# Side-chain swaps in a minibinder against a BAG domain-containing protein

The target is a BAG domain-containing protein from Pentapetalae.

Target sequence: MQAFAKRFGAVQNDRGKRKDFSPQDAALLIQINFRAYLIRRSKALRVLRELAVAKSKLKEIRAQFNNFSYQPHVARDAEERQRFSEKIIVLLLTVDAIEVR

Starting binder: IEEIYREIAKEFLEIVKSALKQWKKNPNNGGDDEELEEIFKEMERYIKFMLKRYDDDDDDDDEEEEEEEIIKKIDRKEERREIKKLYKRFKKRR

Co-folded model of the target and the binder:
């Protein structure tokens, strides 16, 4: 094994068996990794922002539901129950879409 | 990020459970209440699955599970389809 590795580089074999590491390939690999990092960073920031909005909306829904005047109203009124339920389902869909992208 | 998802899922779960509890006290009636109750039960199940996924982020493991990651992605797509179906079912009630 070492004889073959030495044949195409005369380089010591610490290079991890990668034989096509030209300078141009190394530069390309760095560039690709850096662009991938920028994309991941941009995506993470967007996800955090969207989650913060969703958390704020959920906090508002919870405060509305815990309102003593609203609780009995929702329990008795089917249309208000429908509207409240829709807020929750839509927000859950929104959060699920953030995760999936 | 995963901590925020967990907090959101816990709040969803509490709201859904509280609504089910309050609305069950009056089991009546209204003709749509049974289907709404089922819809909320399905939401509760979905939220519990979300919590399980993010509660398992005890990830200081040194191991890699590539195939498990692929399986989890497939499960996520199916769960997304289920929640979309649930919303369509909710809209159809009206």
């Amino acid at each position: 094994m070492q004889a073959f590795a030495k044949r195409f580089g005369a380089v010591q074999n610490d290079r991890g068996k990668r034989k096509d590491f030209s300078p141009q390939d190394a530069a390309l690999l760095i560039q690709i990794n850096f662009r991938a990092y920028l994309i991941r960073r941009s995506k993470a920031l967007r996800v955090l922002r969207e989650l913060a909005v969703a958390k704020s909306k959920l906090k508002e829904i919870r405060a509305q539901f815990n309102n003593f005047s609203y609780q009995p109203h929702v329990a008795r009124d089917a249309e208000e129950r429908q509207r409240f339920s829709e807020k929750i389902i839509v927000l859950l869909l929104t959060v699920d879409a953030i995760e999936v992208r | 990020i995963e901590e925020i998802y967990r907090e959101i899922a816990k709040e969803f779960l509490e709201i859904v459970k509280s609504a089910l509890k309050q609305w069950k006290k009056n089991p009546n009636n209204g003709g749509d209440d049974e289907e709404l109750e089922e819809i909320f039960k399905e939401m509760e199940r979905y939220i519990k699955f979300m919590l399980k996924r993010y509660d398992d982020d005890d990830d200081d493991d040194d191991e890699e599970e590539e195939e498990e990651e692929i399986i989890k992605k497939i499960d996520r797509k199916e769960e997304r389809r289920e929640i979309k179906k649930l919303y369509k079912r909710f809209k159809k009630r009206r």

Every structure and binding effect described here is a computational prediction, not a measurement.

## Round 1: glutamate 7 to aspartate, glutamate 11 to arginine, isoleucine 83 to methionine, tyrosine 87 to leucine

Binder Glu7 and Glu11 form salt bridges with target Lys55 and Arg62. Binder Ile83 and Tyr87 share target Leu93, and Tyr87 hydrogen-bonds to target Glu86. If tested, this variant should come out far behind the parent sequence, the best design so far. It has no reliable docked structure. Repulsion between the new arginine and target Arg62 is one possible cause.

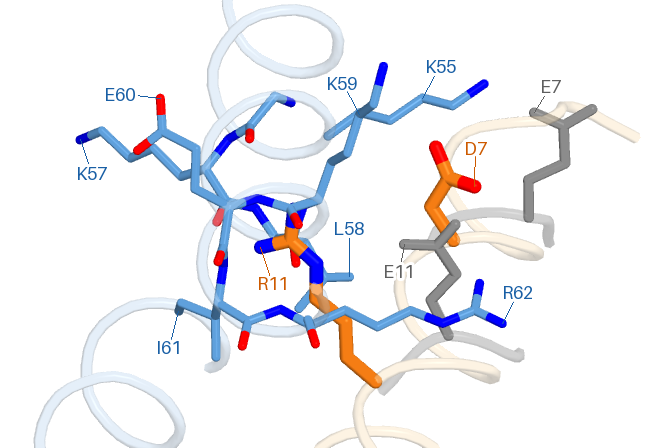
Arginine 11 and aspartate 7 overlaid on the parent's pose near target Lys55 and Arg62, with old side chains gray, new ones orange and target residues blue. Dashes in these pictures mark polar contacts in a single prediction; some don't hold up in repeat predictions, and the text doesn't count them.

## Round 2: isoleucine 1 to leucine, alanine 19 to glutamate

Binder Ile1 touches target Ala44, Val47 and Leu48, while binder Ala19 lies against target Phe65. Predicted binding after these swaps: sharply reduced. No convincing complex emerges. A charge pressed against an aromatic ring seems the likelier problem.

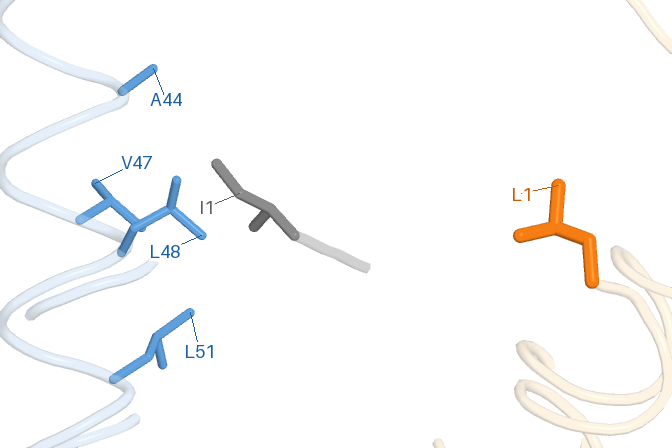
Isoleucine 1 to leucine, overlaid on the parent's pose by target Ala44, Val47 and Leu48.

## Round 3: isoleucine 15 to methionine, isoleucine 39 to valine, tyrosine 87 to valine, arginine 93 to serine

Binder Ile15 contacts target Leu58, Arg62 and Ile88. Binder Ile39 grazes target Ile89, which Tyr87 also covers, and binder Arg93 hydrogen-bonds to target Gln82. Engineered into the parent sequence, these swaps greatly loosen predicted binding. The placement becomes uncertain, perhaps because three side chains shrink together.

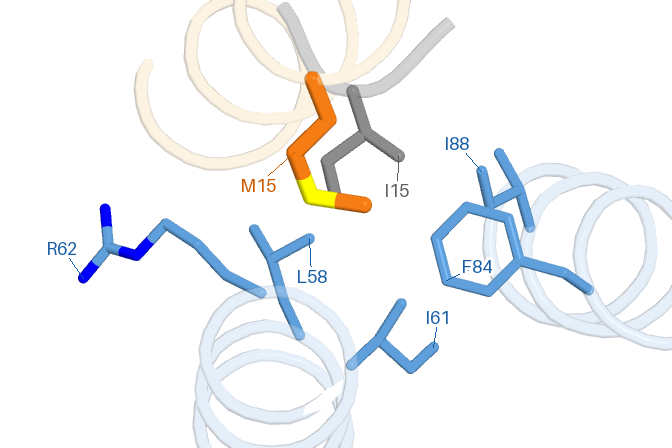
Isoleucine 15 to methionine among target Leu58, Arg62 and Ile88.

## Round 4: glutamate 7 to glutamine, leucine 36 to aspartate, isoleucine 39 to lysine, tyrosine 54 to histidine

Binder Glu7 pairs with target Lys55, and binder Tyr54 hydrogen-bonds to target Glu99. Binder Leu36 and Ile39 only brush the target. The thing to know about this set is that it severely weakens the modelled interaction. No dependable pose remains. Removing a salt bridge and charging two nonpolar positions could each contribute.

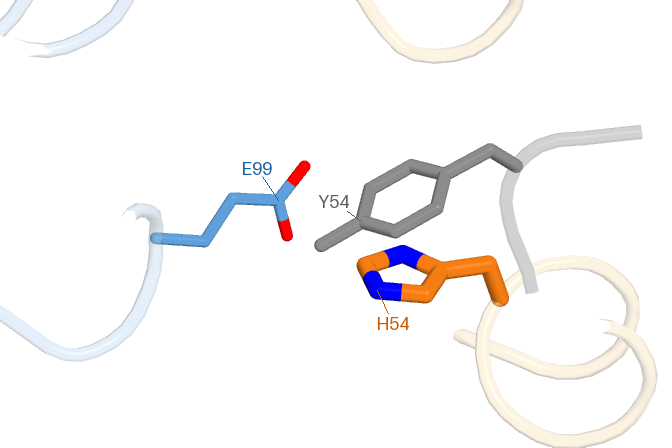
Tyrosine 54 to histidine beside target Glu99.

## Round 5: arginine 80 to serine, tyrosine 87 to serine

Binder Arg80 forms a salt bridge with target Asp96, and binder Tyr87 covers target Ile89, Val90 and Leu93. The way I see it, this pair is a large predicted loss for binding. Docking is inconclusive, and serine is probably too short for either role.

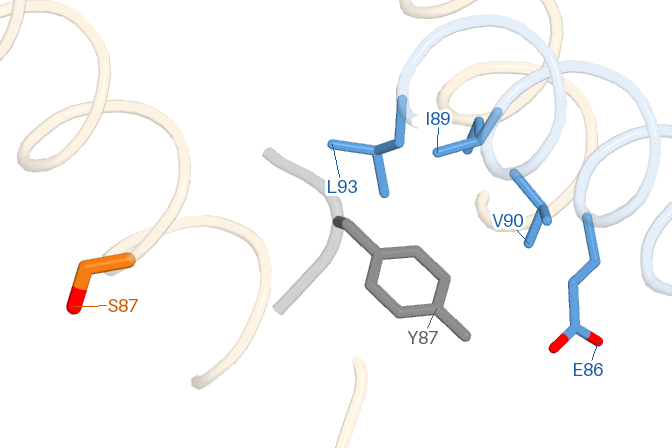
Tyrosine 87 to serine, overlaid on the parent's pose by target Glu86, Ile89, Val90 and Leu93.

## Round 6: glutamate 11 to methionine, phenylalanine 40 to leucine

Binder Glu11 touches target Leu58 and pairs with Arg62, while binder Phe40 rests on target Ser85 and Ile88. This mutant's predicted classification is affinity-enhancing, and both swaps enter the parent sequence.

Met11 gives up the salt bridge but lies along target Leu58 and Lys59. Leu40 just reaches target Ser85, and binder Leu36, Met50 and Leu86 gain contacts. Methionine plausibly suits the leucine and the lysine's hydrocarbon stem, although either swap could supply the gain.

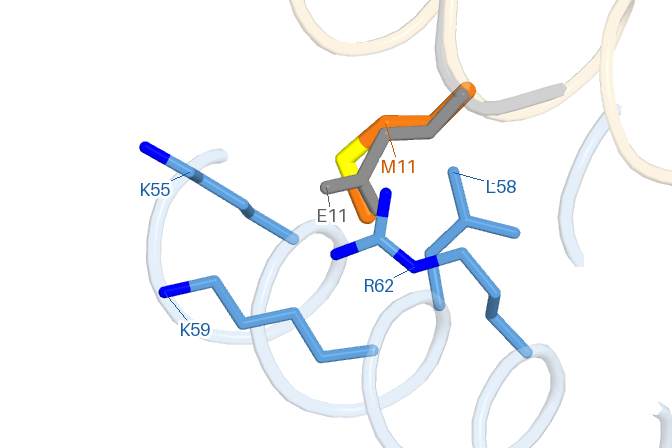
Glutamate 11 to methionine near target Leu58, Lys59 and Arg62.

## Round 7: leucine 40 to tyrosine

Binder Leu40 only skims target Ser85. If tested, the tyrosine variant should finish far behind the parent sequence. It finds no trustworthy pose. Since phenylalanine fits here in the starting design, the added hydroxyl may be crowded or buried without a partner.

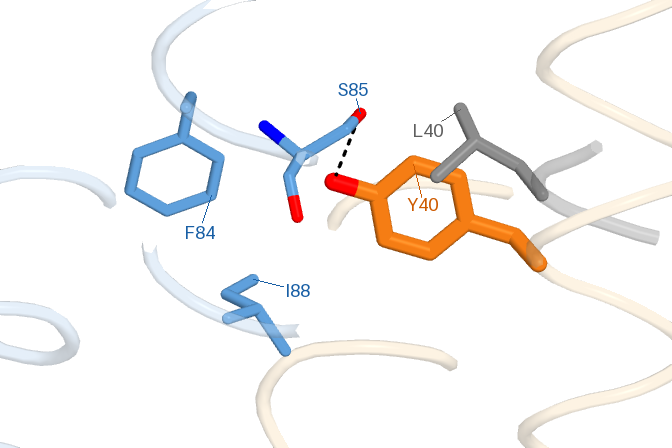
Leucine 40 to tyrosine near target Phe84, Ser85 and Ile88.

## Round 8: tyrosine 5 to phenylalanine, aspartate 33 to asparagine, phenylalanine 90 to tyrosine, arginine 93 to serine

In the current parent, binder Tyr5 touches target Val95, and binder Asp33 pairs with target Arg81. Binder Phe90 spans target Gln82, Ser85 and Glu86, while Arg93 grazes Gln82. Predicted binding after these swaps: reduced.

Phe5 reaches more of the target, including Leu51 and Ile98. However, Asn33 loses the salt bridge, Tyr90 retains only target Gln82, now hydrogen-bonded, and Ser93 has no lasting contact. These losses may outweigh the extra packing.

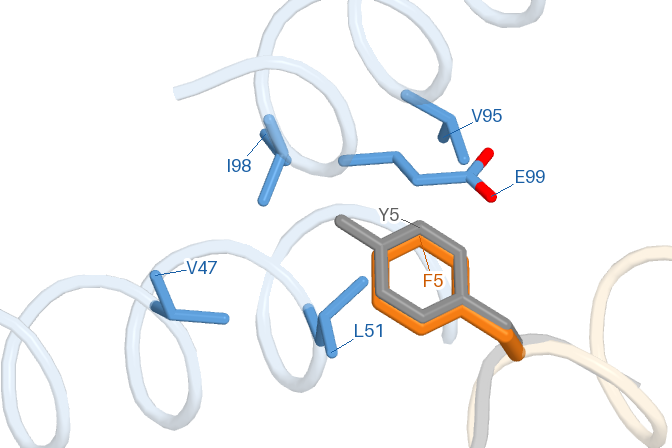
Tyrosine 5 to phenylalanine among target Leu51, Val95, Ile98 and Glu99.

## Round 9: glutamine 22 to phenylalanine

Binder Gln22 touches target Phe65 and Gln71. Engineered into the parent sequence, this swap loosens predicted binding.

The ring keeps both contacts and adds target Ala75, but binder Ile15 leaves target Leu58 and binder Trp23 leaves target Phe84. The extra bulk may disturb neighboring packing.

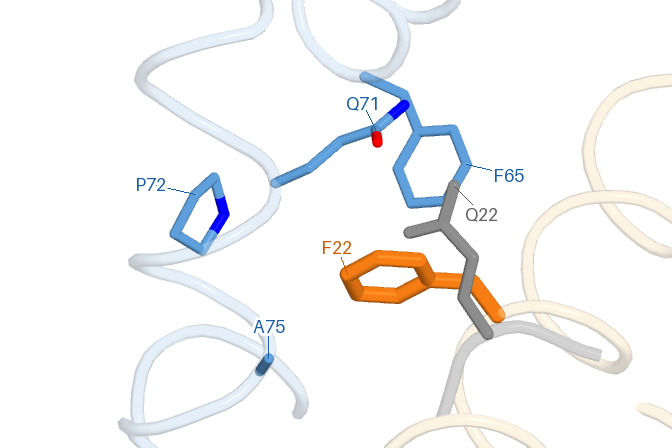
Glutamine 22 to phenylalanine near target Phe65, Gln71 and Ala75.

## Round 10: isoleucine 1 to methionine, glutamate 2 to arginine, isoleucine 83 to leucine, tyrosine 87 to tryptophan

Binder Ile1 touches target Val47 and Leu48, while Glu2 has no steady partner. Binder Ile83 contacts target Leu92 and Leu93, and Tyr87 covers target Ile89, Val90 and Leu93. The thing to know about this combination is that it strengthens the modelled interaction. All four swaps carry forward.

Met1 adds target Ala44, Arg2 stays unengaged, Leu83 moves to target Ile89, and Trp87 lies on target Glu86 and Ile89. Large nonpolar side chains plausibly suit these surfaces, but no single swap can take the credit.

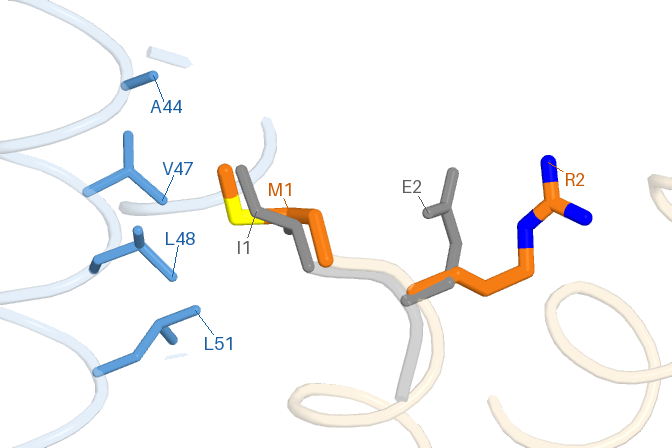
Isoleucine 1 to methionine and glutamate 2 to arginine near target Ala44, Val47 and Leu48.

## Round 11: glutamine 22 to glutamate, leucine 36 to aspartate

Binder Gln22 rests on target Phe65, and binder Leu36 on target Arg81. The way I see it, these swaps are a heavy loss for computed binding. The complex is poorly defined, possibly because both put charge where neutral side chains were packing.

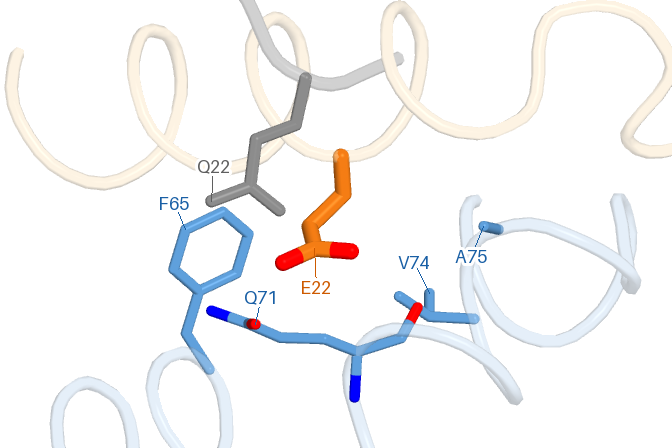
Glutamine 22 to glutamate, overlaid on the parent's pose by target Phe65 and Gln71.

## Round 12: tyrosine 5 to aspartate, lysine 84 to arginine

Binder Tyr5 now contacts target Leu51, Val95 and Glu99, hydrogen-bonding to the glutamate's backbone. Binder Lys84 touches target Leu93. The prediction classifies this mutant as strongly affinity-reducing, with no credible pose. Aspartate is the likelier cause, since it replaces a ring with a negative charge near target Glu99.

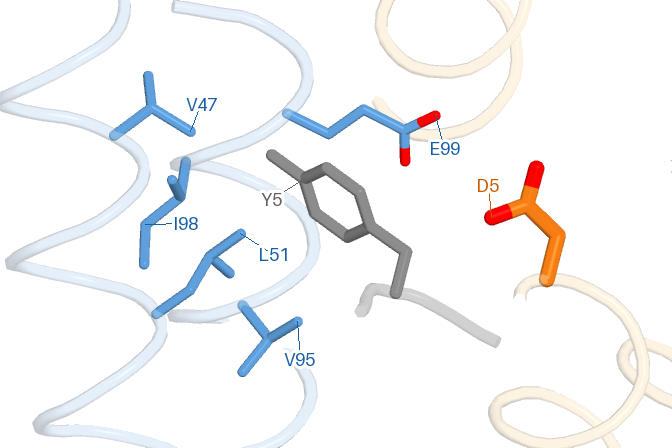
Tyrosine 5 to aspartate, overlaid on the parent's pose by target Leu51, Val95 and Glu99.

## Round 13: glutamate 44 to lysine

Binder Glu44 has no persistent target contact. If tested, the lysine variant should come out ahead, so it becomes the parent sequence.

Lys44 also stays off the target, so its contacts do not explain the gain. Binder Leu83 shifts from target Ile89 to Leu92, Leu93 and Asp96, which hints at an indirect effect on helix packing.

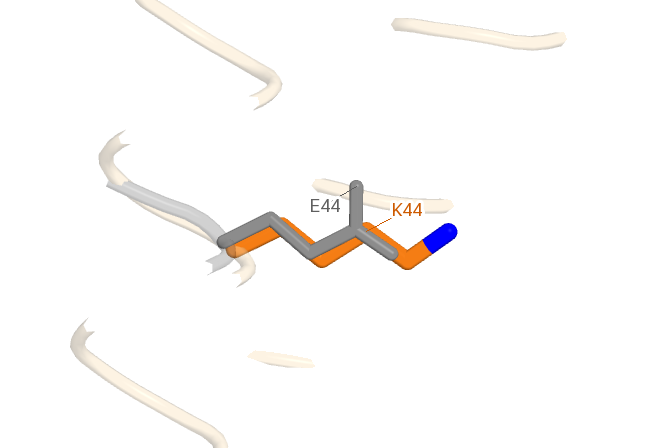
Glutamate 44 to lysine, with no target residue close enough to draw.

## Round 14: methionine 1 to serine, tyrosine 5 to lysine, methionine 11 to lysine, arginine 93 to serine

Binder Met1, Tyr5 and Met11 cover nonpolar target residues including Leu48, Leu51 and Leu58. Binder Arg93 hydrogen-bonds to target Gln82. Predicted binding after these swaps: greatly reduced. The binder has no well-supported position, probably because three hydrophobic contacts turn polar together.

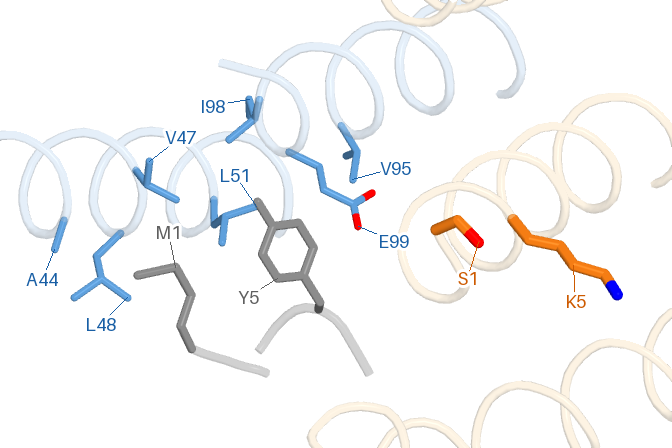
Tyrosine 5 to lysine and methionine 1 to serine, overlaid on the parent's pose by target Leu48, Leu51 and Val95.

## Round 15: glutamate 7 to tyrosine, alanine 19 to aspartate, glutamine 22 to leucine, leucine 36 to methionine

Binder Glu7 pairs with target Lys55, binder Ala19 and Gln22 meet target Phe65, and binder Leu36 touches target Arg81. Engineered into the parent sequence, these swaps drastically loosen predicted binding. The pose is unresolved. The removed salt bridge and the charge at position 19 are both suspects.

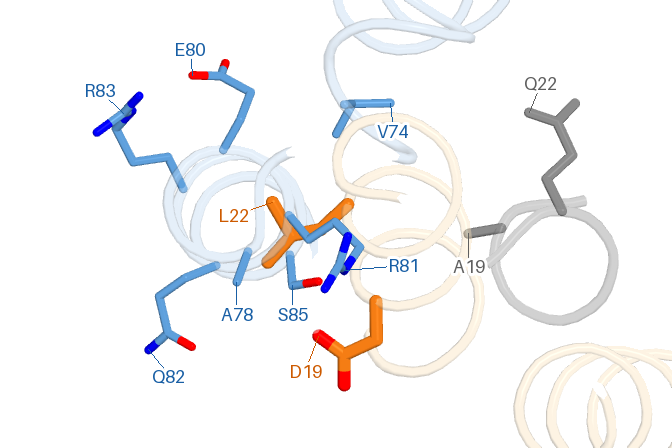
Alanine 19 to aspartate and glutamine 22 to leucine, overlaid on the parent's pose, with target Val74, Ala78 and Arg81.

## Round 16: alanine 19 to valine

Binder Ala19 sits against target Phe65. The thing to know about this swap is that it greatly weakens the modelled interaction.

Val19 still touches the ring, but the binder shifts: its Ile15 loses target Phe84 and its Trp23 loses target Phe65. Space here seems very tight, which also fits the glutamate and aspartate variants.

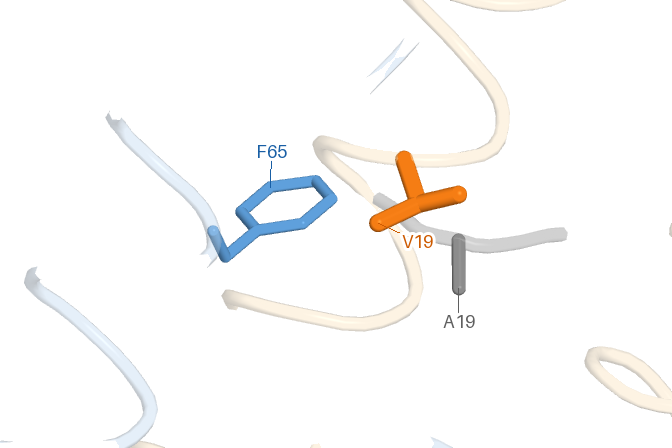
Alanine 19 to valine beside target Phe65.

## Round 17: methionine 11 to arginine, aspartate 62 to serine

Binder Met11 lies on target Leu58 and Lys59, while binder Asp62, in a loop, has no regular partner. The way I see it, this pair is a major predicted loss for binding. No reliable complex forms. As in rounds 1 and 14, a positive charge at position 11 may be repelled by target Lys59 and Arg62.

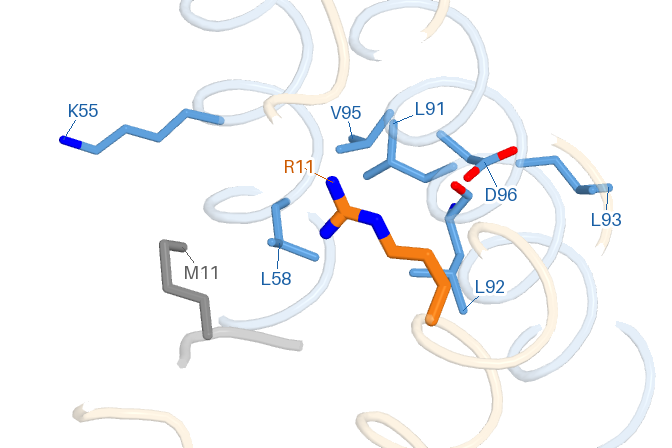
Methionine 11 to arginine, overlaid on the parent's pose, with target Lys55 and Leu58.

## What this target wants

The best design combines the swaps of rounds 6, 10 and 13. It has a confidently modelled interface and is predicted to bind far better than the starting binder.

Final binder: MREIYREIAKMFLEIVKSALKQWKKNPNNGGDDEELEEILKEMKRYIKFMLKRYDDDDDDDDEEEEEEEIIKKIDRKEERRELKKLWKRFKKRR

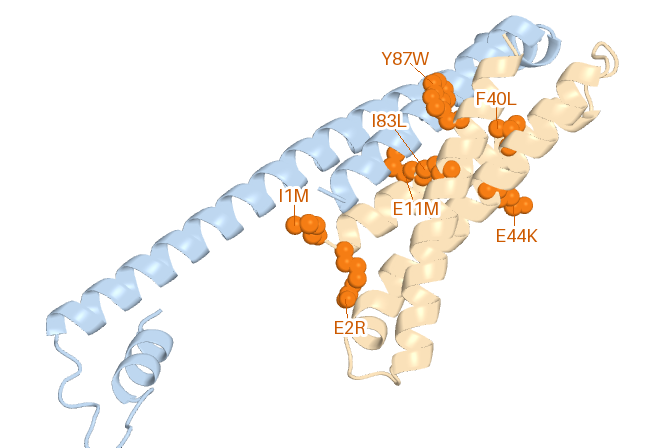
The final complex, with the target pale blue, the binder pale orange and side chains that differ from the start as orange spheres.

The predictions favor nonpolar cover along the target's helices. Binder Met1, Tyr5, Ile8, Met11, Phe12 and Ile15 cover target Leu48, Leu51, Leu58, Ile88 and Val95. Binder Leu83, Trp87 and Phe90 cover the stretch around target Ile89 and Leu93. Beside target Phe65, the models prefer a tiny alanine at binder position 19 and glutamine at 22, next to the large Trp23.

Complementary charges border this core: binder Glu7, Glu14 and Asp33 pair with target Lys55, Arg62 and Arg81, and binder Arg76 with target Asp96 and Glu99. Away from the interface, lysine is favored over glutamate at binder position 44.

Single swaps argue against valine at binder position 19, phenylalanine at 22 and tyrosine at 40. Combined swaps suggest, less firmly, avoiding charge at 5 and 19, positive charge at 11, aspartate at 36 and smaller, nonaromatic side chains at 87.